# Side-chain replacements in a minibinder against a putative pre-16S rRNA nuclease

The target, a putative bacterial pre-16S rRNA nuclease: MLKILAVDWGRATLGLAVSDDLGLTAQGLTSLPRISETKDVEAIGAFVRELGIEAIVVGLPKNMDGSLGPSAEAAQTFARALHDRLDIPIHLWDERLTTLAAERTLVSAGVRRRARRAVVDQVAATMILQGFLDRQRAVAERGDS

The starting 88-residue binder: SKLLEEYVEKRIKQFELFRDEVETRLNPIIELLEKAKNTSNPEKAERKIKEAIGYVKYIAQFSTAFKIVLIDQYENFEEEMEKEEEEQ

Predicted starting complex, target first:
Amino acid sequence: MLKILAVDWGRATLGLAVSDDLGLTAQGLTSLPRISETKDVEAIGAFVRELGIEAIVVGLPKNMDGSLGPSAEAAQTFARALHDRLDIPIHLWDERLTTLAAERTLVSAGVRRRARRAVVDQVAATMILQGFLDRQRAVAERGDS
Amino acid sequence: SKLLEEYVEKRIKQFELFRDEVETRLNPIIELLEKAKNTSNPEKAERKIKEAIGYVKYIAQFSTAFKIVLIDQYENFEEEMEKEEEEQ
């Protein structure tokens, strides 16, 4: 799969990132305000069609003990809504399993000044996608050995 | 003050994490450039260089977000210091 979209689900915004043409690195796309589940899914569907997206990765921010908090449950619900509407694979990515947790600590959600949130949300989505791409590359390299 | 000490301690830990993440992301770049240096096929070498540039772009985006967070946190700290001074 060459073109992947990542979603960082937040209470107020969705951060979006896309993979490069080689499937190696994540690049920021945009940040969308959340309106409603239906409209948010429609907006993502438009990007899927416009950009030729072949799979979606949704970040799953589990608690450190592995349990699901409200944010993780909301992300799961959103991923199911994407799956029900779109005919492409939807992956959940456990944010604890990579360097993503350390990177998220540096670029925490909830920047107080609204004007700054769009950039931070996009970068948060790049972190999710980069973790997924790194894992996919590691699996492919193991199979090639 | 206690407020200043707490602020500085948190920043030191953040910069230590930032340094570590940048170092972790540099290894794929160096590895790709070493492979490009040792590759005789110009098209394969060019592809590896483009891949390395992709990782550089990722690091730049990460660093930009970190800068924004630092500035936001400093402004929050200034507001807290102003409140502390007014209470005195």
């Amino acid at each position: 799969m060459l073109k992947i979209l990542a979603v960082d689900w937040g209470r107020a915004t969705l951060g979006l990132a896309v993979s490069d043409d080689l499937g190696l690195t994540a690049q920021g796309l945009t940040s969308l305000p959340r309106i409603s589940e239906t409209k948010d899914v429609e907006a993502i569907g438009a990007f899927v069609r416009e950009l030729g997206i072949e799979a979606i990765v949704v970040g799953l921010p589990k608690n450190m003990d592995g349990s699901l908090g409200p944010s993780a449950e909301a992300a799961q619900t959103f991923a199911r809504a994407l799956h029900d509407r779109l005919d492409i694979p939807i992956h959940l990515w456990d944010e604890r399993l990579t360097t993503l947790a350390a990177e998220r600590t540096l670029v925490s959600a909830g920047v107080r000044r609204r004007a700054r949130r769009a950039v931070v949300d996009q970068v948060a989505a790049t972190m999710i996608l980069q973790g997924f791409l790194d894992r996919q590359r590691a699996v492919a390299e193991r199979g090639d050995s | 003050s206690k407020l200043l000490e707490e602020y500085v301690e948190k920043r030191i830990k953040q910069f230590e994490l930032f340094r570590d993440e940048v170092e972790t992301r540099l290894n794929p770049i160096i590895e790709l450039l070493e492979k490009a240096k040792n590759t005789s096929n110009p098209e394969k070498a060019e592809r590896k260089i483009k891949e390395a540039i992709g990782y550089v772009k990722y690091i730049a985006q990460f660093s930009t977000a970190f800068k924004i967070v630092l500035i936001d946190q400093y402004e929050n700290f200034e507001e807290e210091m102003e409140k502390e001074e007014e209470e005195q």

Two binder helices lie across the site. The target offers a hydrophobic patch (Leu106, Val107, Val119, Val120, Val123, Met127), the acidic Glu103 and Asp134, and a basic cluster of Arg112, Arg113 and Arg116. Residues numbered above 88 are the target's; the rest are the binder's unless stated.

All structures and changes in binding here come from computation, not measurement. Each design is compared with its parent, the best design so far.

## E21F and P28R

Would you keep the E21F/P28R design or drop it?

Keep it; predicted binding improves greatly, and it becomes the parent. On helix 1, Glu21 sits near the like-charged Glu103, whereas Phe21 packs against that residue without repulsion. Pro28 has no lasting contact, while Arg28 forms a salt bridge with Glu141, despite lying near Arg137. Either replacement could account for the gain.

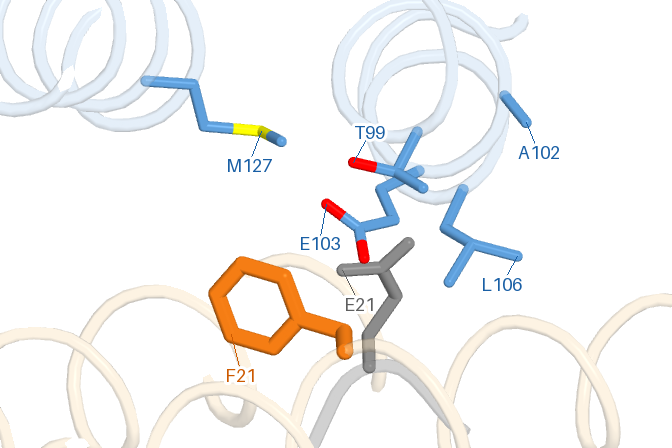
E21F beside target Ala102, Glu103 and Leu106, with the old side chain gray, the new one orange and target residues blue. Each close-up shows one of several predicted models, with close polar atoms joined by dashes; the description keeps to bonds found in a majority of the models.

## F66V and D72I

What do F66V and D72I do to target engagement?

They are predicted to weaken it severely. On helix 2, Val66 still touches Leu106, as Phe66 does. Ile72, however, gives up Asp72's salt bridges to Arg113 and Arg116 and its hydrogen bonds to the target's loop backbone. That loss is a plausible cause, though the smaller Val66 may contribute.

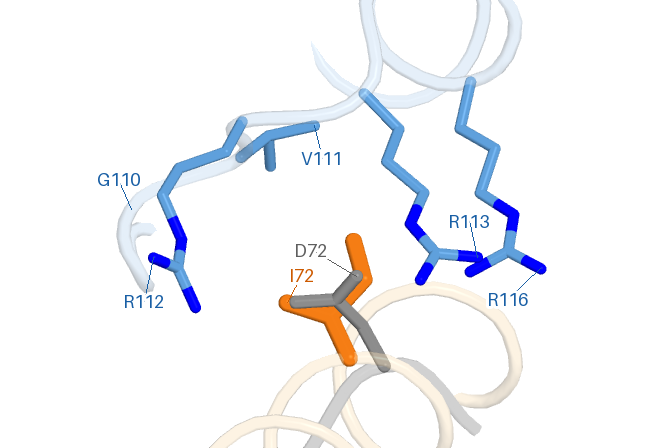
D72I beside target Val111, Arg112, Arg113 and Arg116.

## F62L

Is binding increased, decreased or unchanged by F62L?

Increased, in the prediction, making this the parent. Phe62, midway along helix 2, contacts Leu106, Val107 and Met127; leucine retains only Met127. Since less contact does better, the ring may be too bulky for this part of the patch.

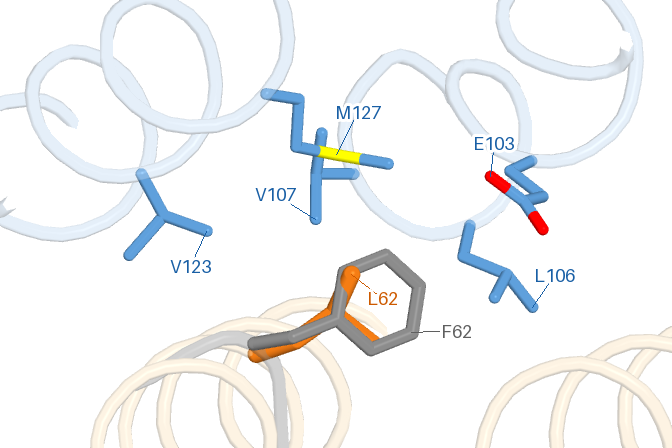
F62L beside target Leu106, Val107 and Met127.

## D72E

Does D72E weaken or strengthen binding?

Neither; computed binding is about level, and the parent stays. Glutamate preserves aspartate's contacts with Val111, Arg116 and the Arg112 backbone. It adds a salt bridge to Arg112, while Asn76 stops packing there. Either acid seems to suit the basic cluster.

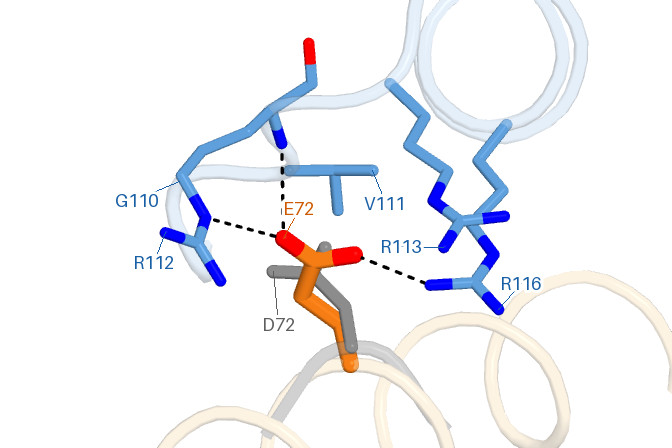
D72E beside target Val111, Arg112 and Arg116.

## V69R

If the V69R design were built, would it beat the parent?

Probably not; it is predicted to fall short. Val69 on helix 2 rests against Val107 and Val120. Arginine leaves Val120, touches Ala109 and hydrogen-bonds to the backbone of Thr105 and Gly110. Those bonds may not repay the cost of putting a charge among hydrophobic residues.

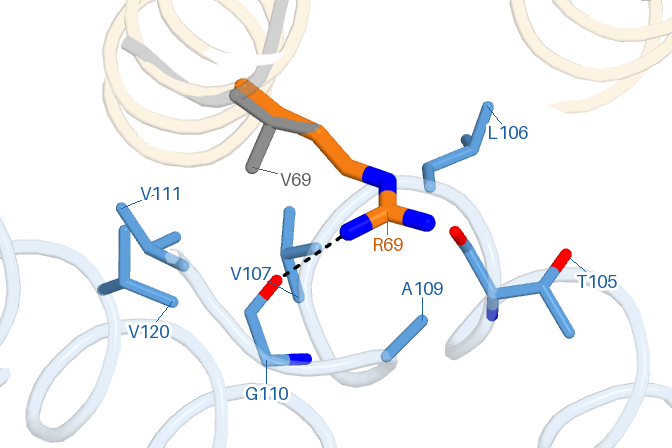
V69R beside target Thr105, Val107, Gly110 and Val120.

## F21M

Is the F21M design better than the parent, worse or the same?

Worse, as modelled. Methionine keeps phenylalanine's contact with Glu103 and adds Leu106, while Tyr55 loses Gln130. A rigid ring may fit this surface better than a flexible chain, although the contacts alone do not show why.

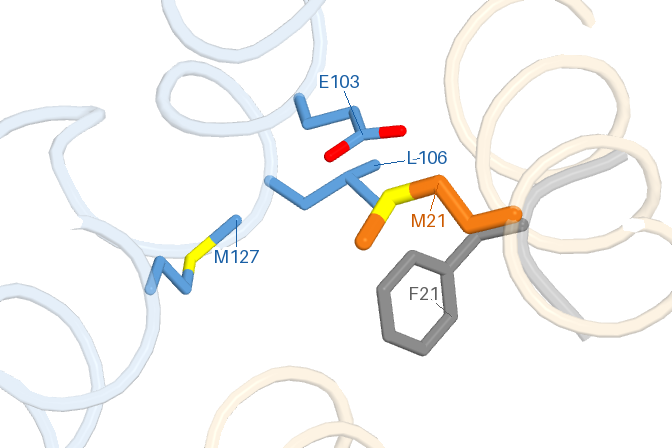
F21M beside target Glu103, Leu106 and Met127.

## R25M

Would you keep R25M or drop it?

Drop it; predicted binding suffers. Arg25 on helix 1 forms a salt bridge with Glu103, whereas neutral methionine only grazes Leu100. New contacts from Thr24 to Leu100 and Arg28 to Asp134 apparently cannot make up for the lost charge pair.

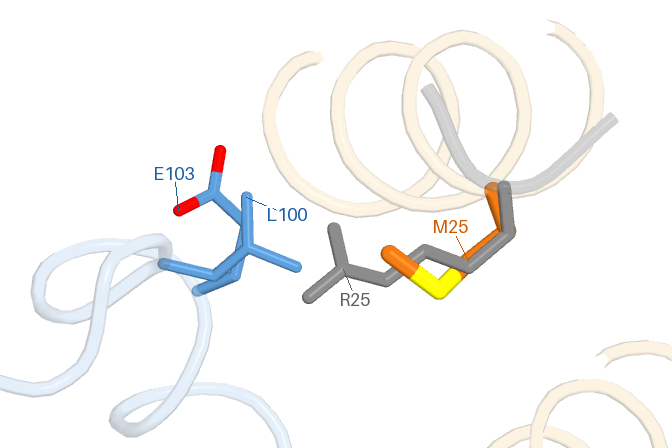
R25M beside target Leu100 and Glu103.

## R47L

What consequence would you predict for R47L?

Engagement is expected to stay about the same, so the parent keeps Arg47. This helix 2 arginine brushes the target's Leu24; leucine instead meets the target's Leu22, and Ala65 gains Val107. The position seems peripheral enough to accept either side chain.

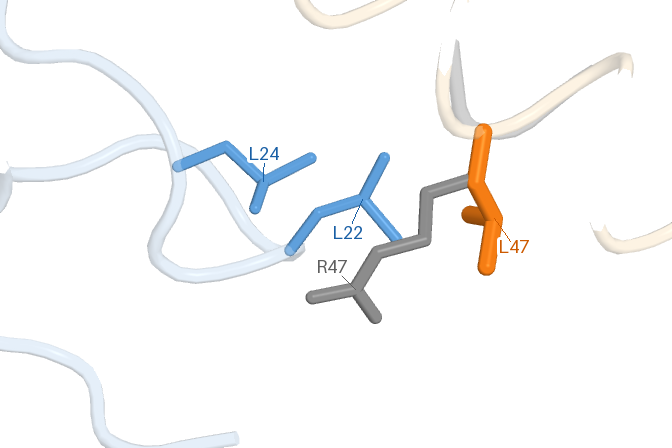
R47L beside target Leu22 and Leu24.

## I68L and N76A

Do I68L and N76A leave binding increased, decreased or unchanged?

Increased, by computation, and both carry forward. On helix 2, Leu68 retains isoleucine's contacts with Arg116 and Val119 but loses Val120. Ala76 gives up asparagine's hydrogen bond to Arg112. Meanwhile Ile71 meets Arg116 and Asp72 gains a salt bridge to Arg112, so the helix may settle better against the basic cluster. Neither replacement can be credited alone.

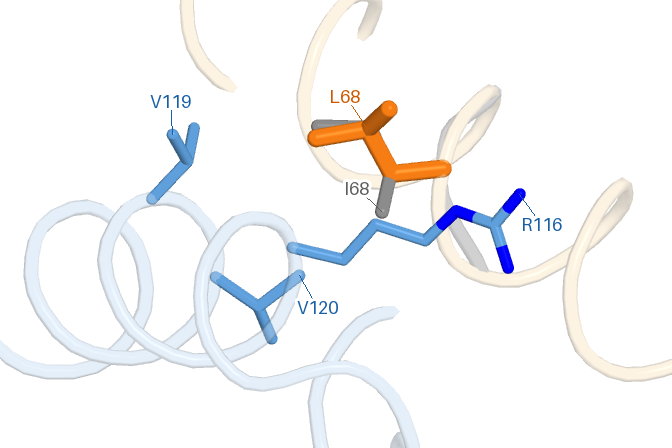
I68L beside target Arg116, Val119 and Val120.

## L17F

Does L17F weaken or strengthen binding?

It sharply weakens predicted binding. Leu17 on helix 1 lies against Leu106, and phenylalanine also reaches Ala102 and Glu103. Further contacts appear elsewhere, so lost packing does not explain the result. The ring may crowd the target helix.

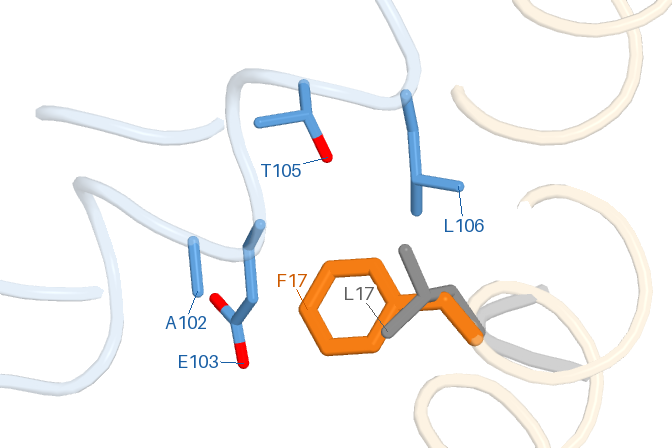
L17F beside target Ala102, Glu103 and Leu106.

## F21M and A76R

Would a design with F21M and A76R outdo the parent?

Probably not; its computed binding is weaker. Met21 again adds Leu106 to its Glu103 contact, a change already unfavorable alone. Where Ala76 hardly reaches Arg112, Arg76 brings a like charge against it. Repulsion may add a penalty, but its share is not isolated.

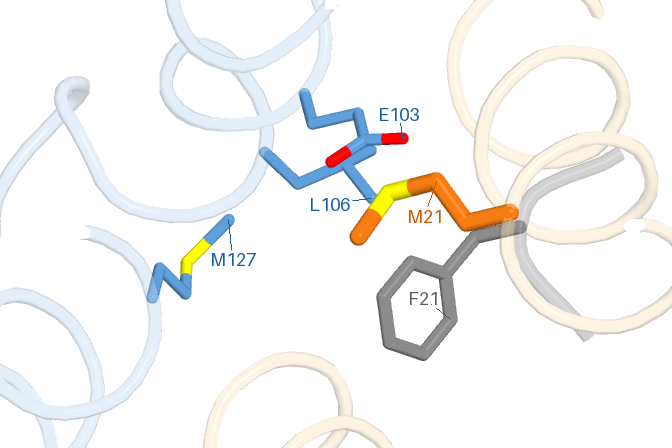
F21M beside target Glu103, Leu106 and Met127.

## R25K and A76D

Is the R25K/A76D design better, worse or the same?

Worse, according to the prediction. Lys25 maintains the salt bridge to Glu103, and Asp76, unlike alanine, pairs with Arg112 and Arg113. Yet Asp72 loses its bridge to Arg112. The acids may compete for that arginine, or lysine may be a poor substitute at 25.

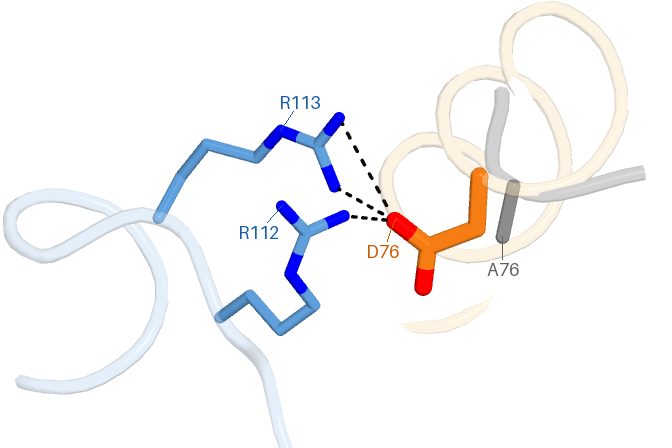
A76D beside target Arg112 and Arg113.

## R25K

Would you keep or drop R25K on its own?

Drop it; modelled binding declines. Here lysine only skims Glu103 and Asp134, without arginine's salt bridge. Positive charge alone seems insufficient: arginine's reach and forked, hydrogen-bonding tip probably matter. Lysine could thus explain the preceding result too.

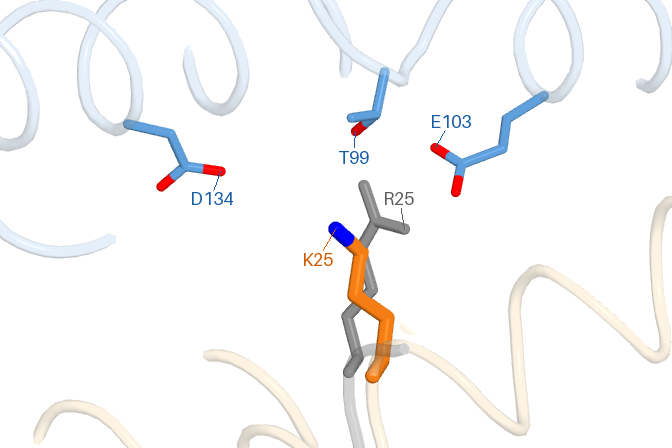
R25K beside target Thr99, Glu103 and Asp134.

## L17V and E75N

What happens to engagement with L17V and E75N?

It is expected to be much weaker. Val17 adds Ala102 and Glu103 to leucine's Leu106 contact, but valine is less suited to helices. Asn75 on helix 2 forfeits Glu75's salt bridge to Arg116. Asp72's bridge to Arg112 and Gln61's hydrogen bond to the target's Gly28 also disappear. Either replacement could be responsible.

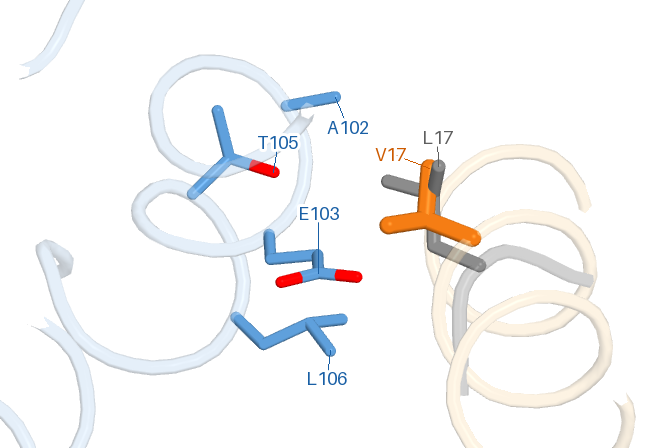
L17V beside target Ala102, Glu103 and Leu106.

## L62V

How would you classify binding after L62V: increased, decreased or unchanged?

Increased, as predicted by the model, and this design becomes the parent. Valine holds leucine's contact with Met127 and adds Val123, while Phe21 gains Leu106. A smaller side chain here may let both helices sit closer to the patch.

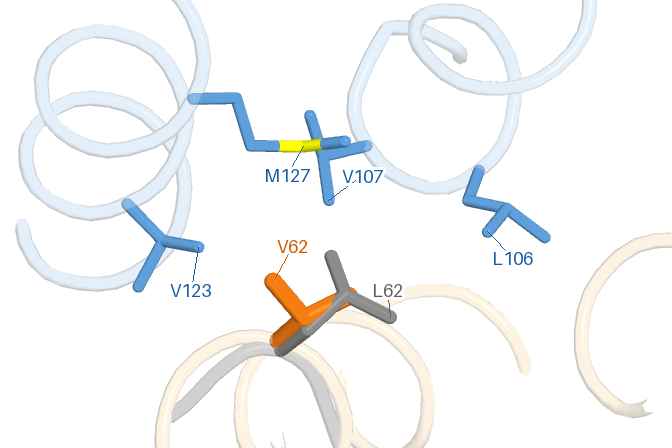
L62V beside target Leu106, Val123 and Met127.

## V62F

Does V62F strengthen or weaken binding?

It weakens computed binding, so Val62 stays. The restored ring trades Val123 for Leu106 and Val107, and both Phe18 and Phe21 lose Leu106. This supports the idea that bulk at 62 displaces neighboring packing.

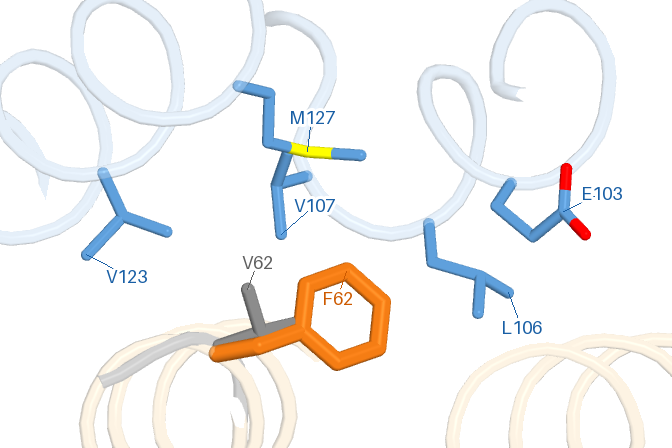
V62F beside target Leu106, Val107, Val123 and Met127.

## F21L and E79P

If built, would the F21L/E79P design beat the parent?

Probably not; it is predicted to bind less well. Leu21 touches Glu103 but lacks phenylalanine's contact with Leu106. Pro79 removes Glu79's salt bridge to Arg112 and may distort helix 2, where Val62 loses Val123 and Ile71 loses Arg116. The two effects cannot be separated.

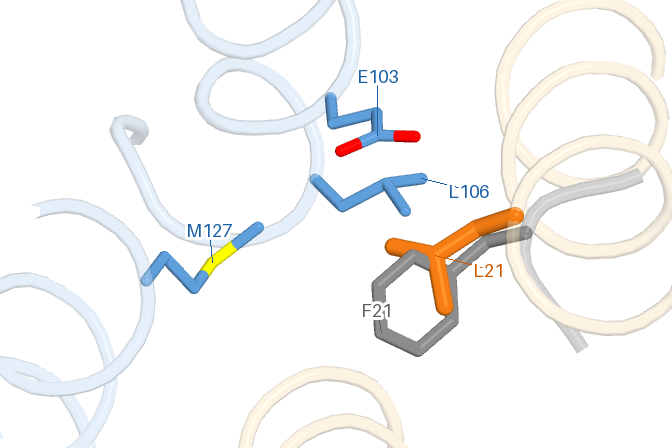
F21L beside target Glu103, Leu106 and Met127.

## E21F, P28R, F62V, I68L and N76A together

The best design overall carries these replacements relative to the start. It is predicted to bind far better, with a confidently modelled interface.

Its sequence: SKLLEEYVEKRIKQFELFRDFVETRLNRIIELLEKAKNTSNPEKAERKIKEAIGYVKYIAQVSTAFKLVLIDQYEAFEEEMEKEEEEQ

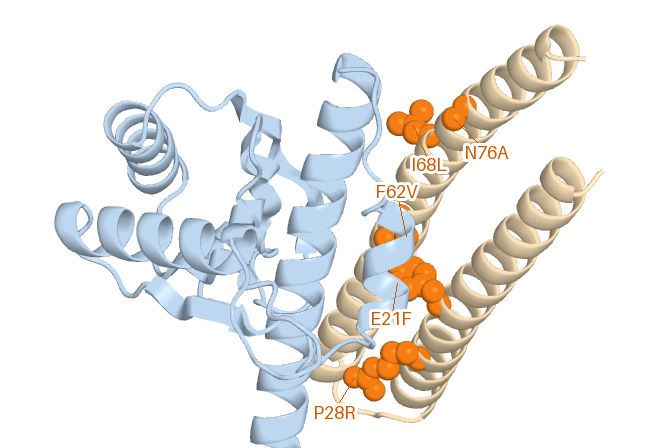
The whole final complex, with the target pale blue, the binder pale orange and side chains that differ from the start as orange spheres.

## What the target wants

Around the hydrophobic patch, the predictions favor nonpolar side chains of well-matched size: leucine at 17, phenylalanine at 21, and valine at 62 and 69. Beside it, they favor Arg25 facing Glu103 and acids facing the basic cluster. Aspartate and glutamate serve about equally at 72, and position 47 accepts arginine or leucine. Support for Arg28, Leu68, Glu75, Ala76 and Glu79 comes only from paired replacements.

The predictions argue against phenylalanine at 17 or 62, methionine at 21, methionine or lysine at 25, and arginine at 69. Less certainly, they discourage placing like charges together at 21 or 76, or removing the acids at 72, 75 and 79. Throughout, they favor fit and charge pairing over simply adding contacts.